# Reading a Hemerythrin-like Surface, One Edit at a Time

One glutamate stands out on this target. It sits on a helix among mostly greasy neighbors, and the starting binder reaches it with two lysines and a glutamine. The target is a hemerythrin-like domain-containing protein from an unclassified Parcubacteria group, and the binder is a 76-residue minibinder. All structures here are modelled, and each binding outcome is a computed judgment of the interface, not a measurement.

Target: MSIISEFMNKEHAQLDDLWLNFLELCEDLEAFTRTSELFDKYKTMLLVHMKLEDEYLFPRVSQHLGFEDDAPLIARARDDHKVLLKLLALTEEAFLKQDIERILLVGNNFKQASIKHHERESEIQYPVSDKFISEDEWLEILVSVCDQPKDL

Starting binder: NKLSEKFKAIIKYQIFKYILAFPDKFSEKHIDDQVEFFKRLIFSKYPELKKENFDEEELPKFIKEAIKEILKEIKQ

Co-folded model of the target and the binder:
Amino acid sequence: MSIISEFMNKEHAQLDDLWLNFLELCEDLEAFTRTSELFDKYKTMLLVHMKLEDEYLFPRVSQHLGFEDDAPLIARARDDHKVLLKLLALTEEAFLKQDIERILLVGNNFKQASIKHHERESEIQYPVSDKFISEDEWLEILVSVCDQPKDL
Amino acid sequence: NKLSEKFKAIIKYQIFKYILAFPDKFSEKHIDDQVEFFKRLIFSKYPELKKENFDEEELPKFIKEAIKEILKEIKQ
Repeated sequence: MSIISEFMNKEHAQLDDLWLNFLELCEDLEAFTRTSELFDKYKTMLLVHMKLEDEYLFPRVSQHLGFEDDAPLIARARDDHKVLLKLLALTEEAFLKQDIERILLVGNNFKQASIKHHERESEIQYPVSDKFISEDEWLEILVSVCDQPKDL
Repeated sequence: NKLSEKFKAIIKYQIFKYILAFPDKFSEKHIDDQVEFFKRLIFSKYPELKKENFDEEELPKFIKEAIKEILKEIKQ
């Protein structure tokens, strides 16, 4: 009965692998176009993942927990997302300047923050989601995010 | 003999995510190749789908229609 956790952990594994590949390619900027495409792909997939959480899953979790606004555990996940998006923007800035040392420094900070955030979600937000969100409601959430591509 | 609603939702989400992430690589022009790509991706990521009892043609048909639907929404 861990349908949400199983799905989301697979998404995290894919995102983590893409980021590692991006950082590895950044050590040799002779492939800048390919590396730029990988960064854009990662950013898009991360934003889709965060949209699924921030706009669809987490509001329903908070509602089931009896909150009109964010439940405290959800507010923490949103704060994590803000930190990650800041670090992503800083990595993008460094990447566009082709500042390899800065890319690797900020990009590794992003990686570490991502791992901690993913661990927290796997231990807290996703198990809570599995407990309070029915399978039918979860499937509705997945389909609903696909019906609104323009917000990305 | 039907593809489960669980896997339909999962497959649609994966197609959506990939088409958004690779906007220049997906179009109706080479749709049979794209159906094969997603079929392989889905079986690789969700090997438990092989245990589902559904008609052999149902998965490619569903993927094809989902690609068309998503491309239409993104184009506008």

The glutamate is Glu11. Around it lie Phe7, Met45, Val48, Leu139 and Leu142, with charged residues Lys10, Lys41, Asp136 and Asp147 also in the site. The binder's first helix makes most of the contacts. Each mutant below carries one edit to the baseline, which changes only when a mutant is predicted to beat it.

## K17F

Lys17, on the binder's first helix, forms a salt bridge with the target's Glu11, hydrogen-bonds to the target's Gln14 and packs against Met45. The edit puts an aromatic ring there.

The verdict on K17F is much reduced binding, as predicted. Phe17 keeps Met45 and adds Val48, but both polar links are gone. Losing the positive charge facing Glu11 may contribute, though the contacts can't prove it.

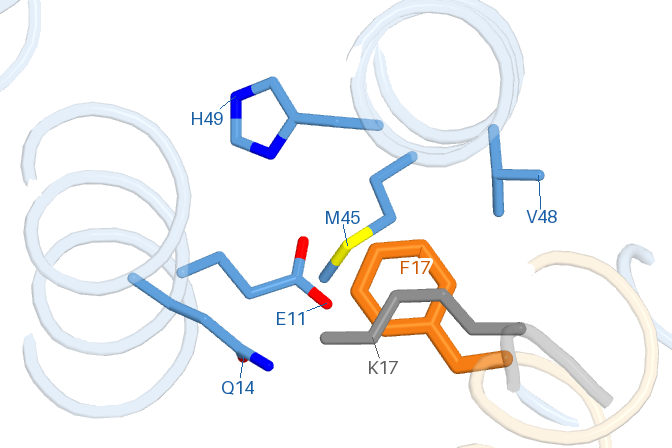
K17F, old side chain in gray and new one in orange, with the target's Glu11, Gln14, Met45, Val48 and His49 in blue. Throughout, dashed lines are the polar contacts of just the one model drawn; the text follows the consensus of the predictions, so the two can differ.

## Y46Q

Tyr46 lies in a binder loop, where its ring rests against the target's Lys10. The edit swaps that ring for a smaller, polar side chain.

It is through Y46Q that the binder is modified, and its predicted affinity for the target falls sharply. Gln46 has only marginal contact with Lys10, and the binder's Lys45 loses its side-chain links to Glu11 and the target's Gln14. The missing aromatic surface is a likely factor.

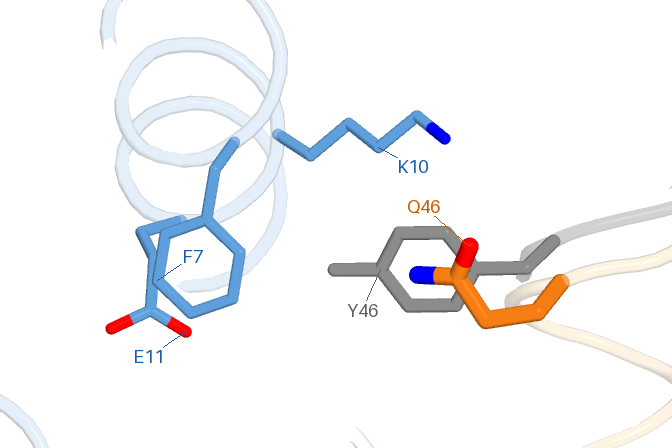
Y46Q beside the target's Phe7, Lys10 and Glu11.

## E73P

Glu73, on the binder's fourth helix, sits near the target's Asp147, so two negative charges are close together. The edit removes one of them.

Against the target, the E73P variant is predicted to perform on par with the baseline. Pro73 packs against Pro149 instead. Relief from the like charges might have been expected to help, and the contacts don't show why it doesn't.

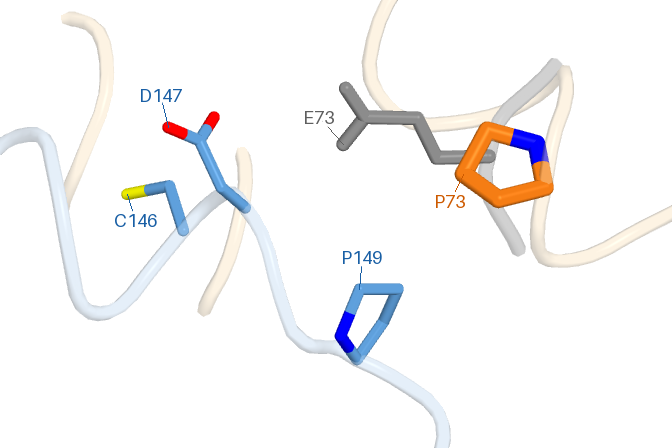
E73P beside the target's Cys146, Asp147 and Pro149.

## E5K

Glu5, near the start of the binder's first helix, has little more than a glancing contact with the target's Leu139. The edit reverses its charge.

The E5K form of the binder is predicted to grip the target more tightly, and it becomes the new baseline. Lys5 forms a salt bridge with Asp136 and packs against Leu139. Opposite charges now meet, which probably accounts for the gain.

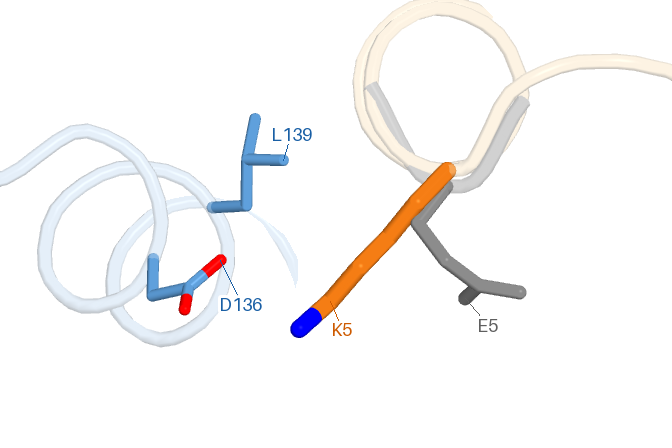
E5K beside the target's Asp136 and Leu139.

## Y46L

Back at Tyr46, whose ring covers the target's Lys10, this edit keeps a greasy side chain but drops the aromatic ring.

The Y46L variant is predicted to bind the target worse. Leu46 makes no steady contact with the target at all. Since neither Gln nor Leu keeps the packing on Lys10, an aromatic ring seems to suit this spot.

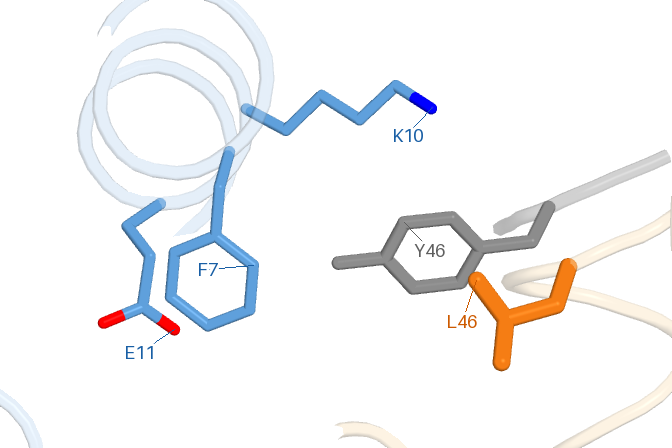
Y46L beside the target's Phe7, Lys10 and Glu11.

## K17L

Lys17 still bridges to the target's Glu11, bonds to its Gln14 and packs on Met45. This edit offers a greasy side chain without Phe's ring.

The verdict on K17L is reduced binding, again a prediction. Leu17 packs on Met45 and Val48 but loses the polar links. Nearby, the binder's Gln14 gives up its hydrogen bond to Glu11, and the binder's Tyr13 forms one instead. Lost polar contacts may matter, but the local rearrangement clouds the picture.

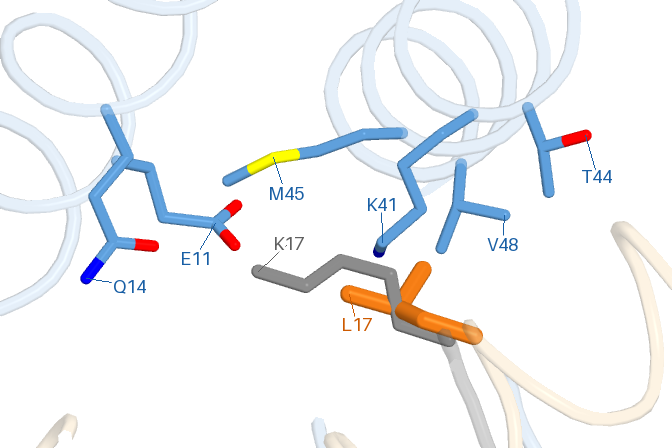
K17L beside the target's Glu11, Gln14, Lys41, Thr44, Met45 and Val48.

## I10L

Ile10, on the binder's first helix, packs against the target's Phe7. The edit exchanges it for a greasy residue of the same size.

It is through I10L that the binder is modified, and its affinity is predicted to fall steeply. Leu10 still packs on Phe7. Elsewhere, the binder's Gln14 and Lys45 lose their links to Glu11, while Tyr13 picks one up. The direct contact doesn't explain so large a drop.

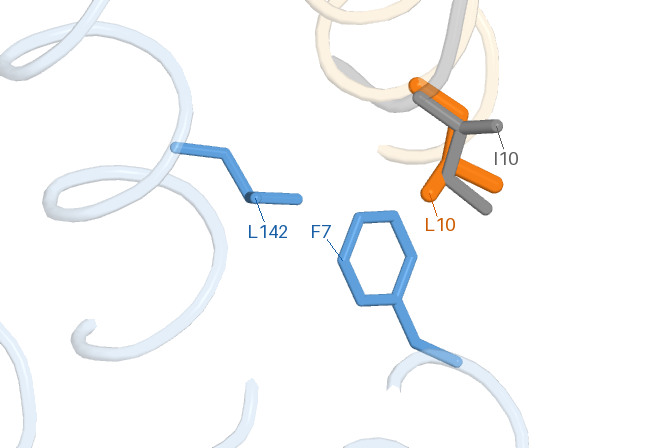
I10L beside the target's Phe7 and Leu142.

## Y13F

Tyr13 is the binder's busiest residue, packing against the target's Phe7, Val48, Leu52, Leu142, Val145 and Cys146. The edit removes only its hydroxyl group.

Against the target, the Y13F variant is expected to perform on par with the baseline. Phe13 keeps all of those neighbors except Val145. The greasy ring probably does most of the work here, with the hydroxyl adding little.

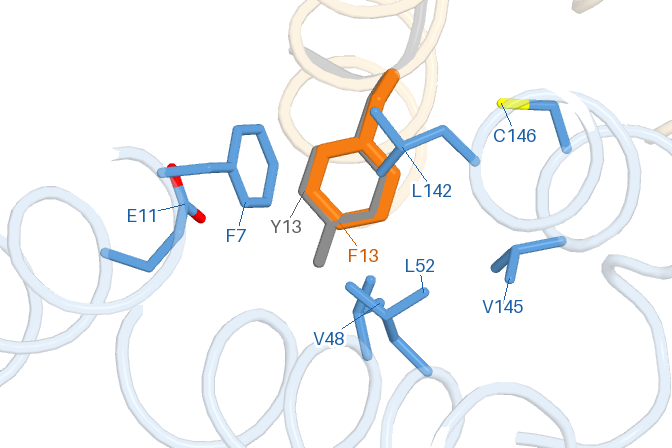
Y13F beside the target's Phe7, Glu11, Val48, Leu52, Leu142, Val145 and Cys146.

## K64R

Lys64 is on the binder's fourth helix and has no steady contact with the target. The edit preserves its positive charge.

The K64R form of the binder is predicted to grip the target just as tightly. Arg64 makes no steady contact either, which fits a position away from the interface.

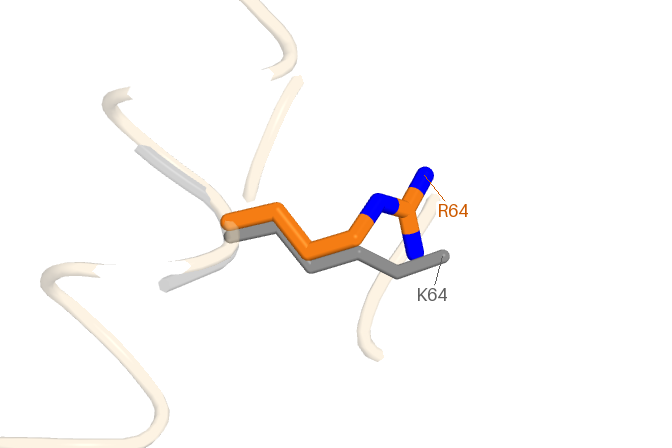
K64R, with no target residue close enough to be drawn.

## A21L

Ala21, on the binder's first helix, packs its small side chain against the target's Lys41, Thr44 and Met45. The edit makes it considerably larger.

The A21L variant is predicted to bind the target much worse. Leu21 touches the same three residues, but the binder's Lys17 loses its contacts with Met45 and the target's Gln14, and the binder's Gln14 loses Glu11. The added bulk may be disturbing a close fit.

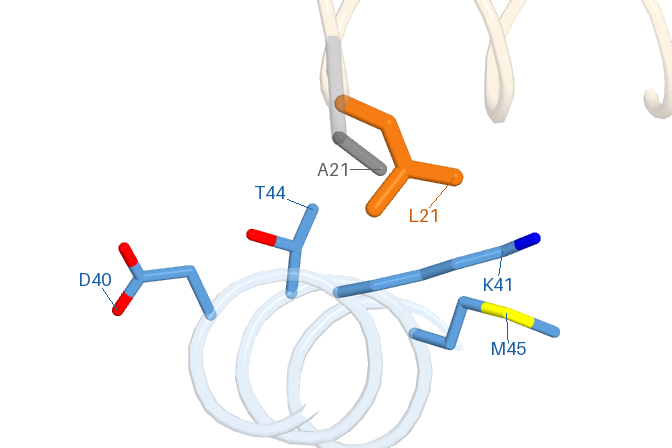
A21L beside the target's Asp40, Lys41, Thr44 and Met45.

## Q76E

Gln76, the binder's last residue, only grazes the target's Lys150. The edit gives it a negative charge, opposite to that of the lysine.

The verdict on Q76E is unchanged binding, by prediction. Glu76 has the same faint contact and forms no salt bridge, so the opposite charges probably have little effect.

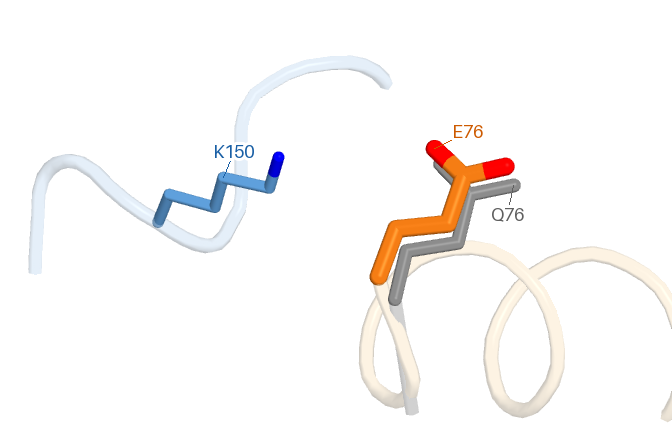
Q76E beside the target's Lys150.

## A9F

Ala9, on the binder's first helix, packs against the target's Leu139 and Leu142. The edit places a large aromatic ring on this greasy patch.

It is through A9F that the binder is modified, and its predicted affinity for the target falls. Phe9 keeps Leu139 but loses Leu142, while the binder's Lys5 loses its salt bridge with Asp136 and Lys6 its packing on Leu139. The ring is probably too big for the space.

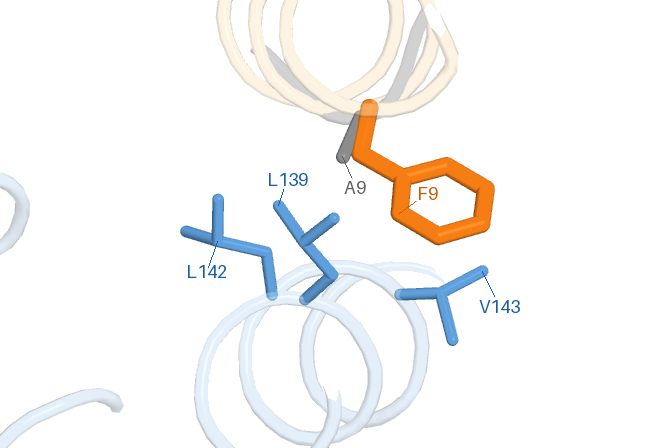
A9F beside the target's Leu139, Leu142 and Val143.

## K17R

Lys17 returns with its links to the target's Glu11, Gln14 and Met45 intact. This edit keeps the positive charge in a larger side chain.

Against the target, the K17R variant is predicted to perform worse than the baseline. Arg17 retains all three contacts, yet the binder's Lys45 loses its salt bridge with Glu11, and the binder's Gln14 its hydrogen bond there. Charge alone evidently isn't enough; the larger side chain may unsettle its neighbors.

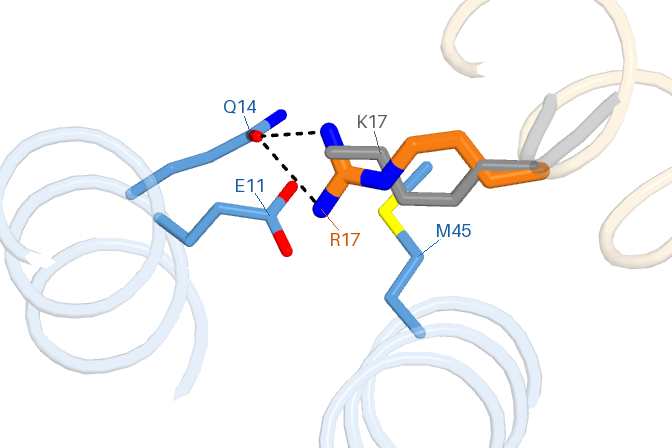
K17R beside the target's Glu11, Gln14 and Met45.

## F22W

Phe22 lies in the loop after the binder's first helix and packs against the target's Lys41. The edit substitutes a larger aromatic residue.

The F22W form of the binder is predicted to grip the target just as tightly. Trp22 holds on to Lys41 and adds Met45, but this extra greasy contact brings no visible benefit.

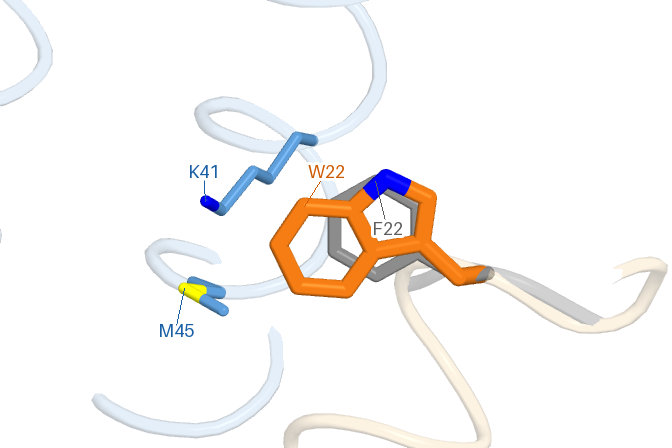
F22W beside the target's Lys41 and Met45.

## F22E

The same Phe22, still against the target's Lys41, now gives way to a negatively charged side chain.

The F22E variant is predicted to bind the target better, and the edit joins E5K in the baseline. Glu22 still packs on Lys41 and also forms a salt bridge with it. Pairing opposite charges is the likely advantage over either aromatic ring.

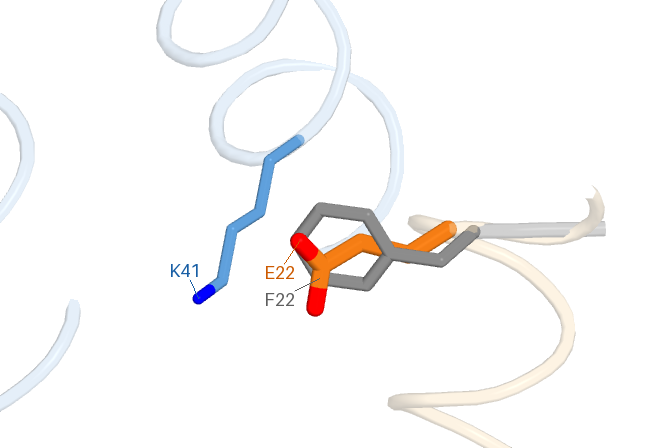
F22E beside the target's Lys41.

## I10T

Ile10 still packs against the target's Phe7. This edit makes the side chain smaller and more polar.

The verdict on I10T is unchanged binding, as modelled. Thr10 keeps its contact with Phe7. Since Leu was predicted to do far worse, greasiness alone doesn't explain this position.

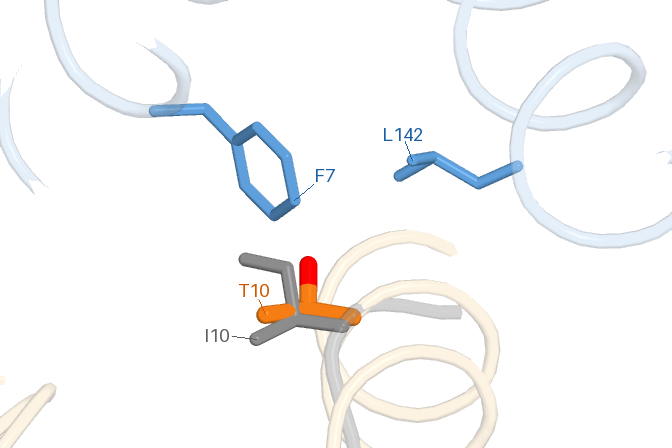
I10T beside the target's Phe7 and Leu142.

## K17L, with Glu22 in place

Lys17 has the same three partners as before: the target's Glu11, Gln14 and Met45. The edit is a repeat, but the baseline now contains both Lys5 and Glu22.

It is through K17L that the binder is modified, and its predicted affinity holds steady. Leu17 again trades the polar links for packing on Met45 and Val48. This time the binder's Gln14 keeps its bond to Glu11, which may be why the change is better tolerated.

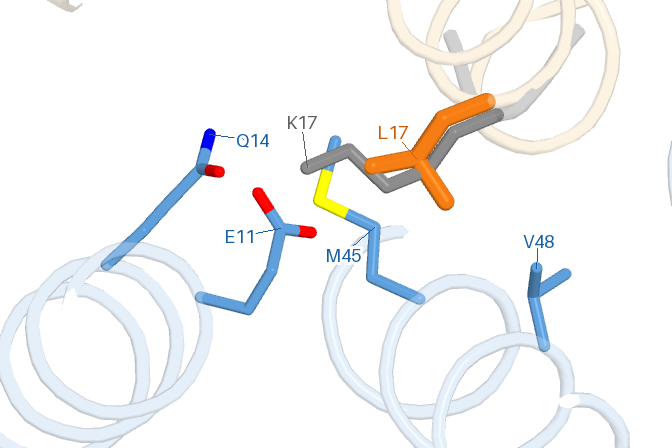
K17L in the later baseline, beside the target's Glu11, Gln14, Met45 and Val48.

## K12R

Lys12, on the binder's first helix, packs against the target's Cys146 and forms a salt bridge with Asp147. The edit keeps the charge but enlarges the side chain.

Against the target, the K12R variant is predicted to perform on par with the baseline. That is surprising, because Arg12 loses the bridge and most of its contact with Cys146, and Lys5 loses its bridge to Asp136. The contacts don't account for the steady result.

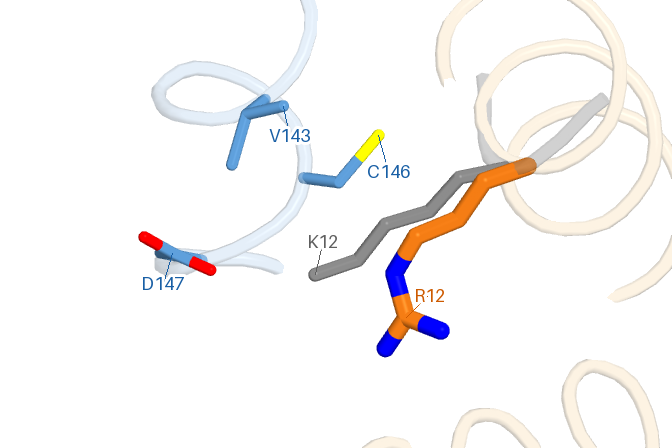
K12R beside the target's Val143, Cys146 and Asp147.

## The final design

The best design carries E5K and F22E together, and it is predicted to bind far better than the starting binder. The model is confident in its interface, which includes both new salt bridges.

Final binder: NKLSKKFKAIIKYQIFKYILAEPDKFSEKHIDDQVEFFKRLIFSKYPELKKENFDEEELPKFIKEAIKEILKEIKQ

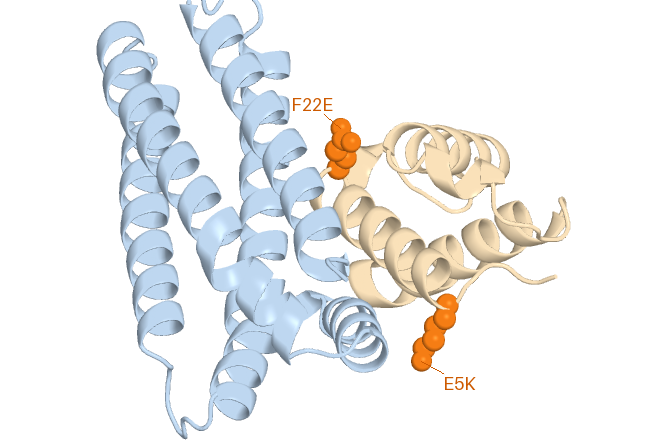
The whole final complex, target in pale blue and binder in pale orange, with the side chains changed from the start, at positions 5 and 22, as orange spheres.

## What this target wants from a binder

The predictions favor a first helix that lays a greasy face on the target and places charges to match those around it. Position 13 wants an aromatic ring against Phe7, Val48, Leu52 and Leu142; Tyr and Phe serve about equally. Positions 9 and 21 favor a small residue such as Ala, since the larger side chains tried there were predicted to cost binding.

Charge pairing gives the clearest gains: a positive residue at position 5 for Asp136, and a negative one at 22 for Lys41. It isn't a guarantee, as K12R and Q76E show. In the loop at 46, an aromatic ring over Lys10 is favored over Gln or Leu.

Position 17 needs more caution. Lys is the safest choice, Phe and Arg are disfavored, and Leu depends on the rest of the design. At 10, Ile and Thr are both acceptable, while Leu is best avoided for reasons the contacts don't reveal.

Finally, watch Glu11. In every mutant where its hydrogen bond moved from the binder's Gln14 to Tyr13, predicted binding dropped. That is a pattern, not a proven cause, but it favors leaving the Gln14 link undisturbed.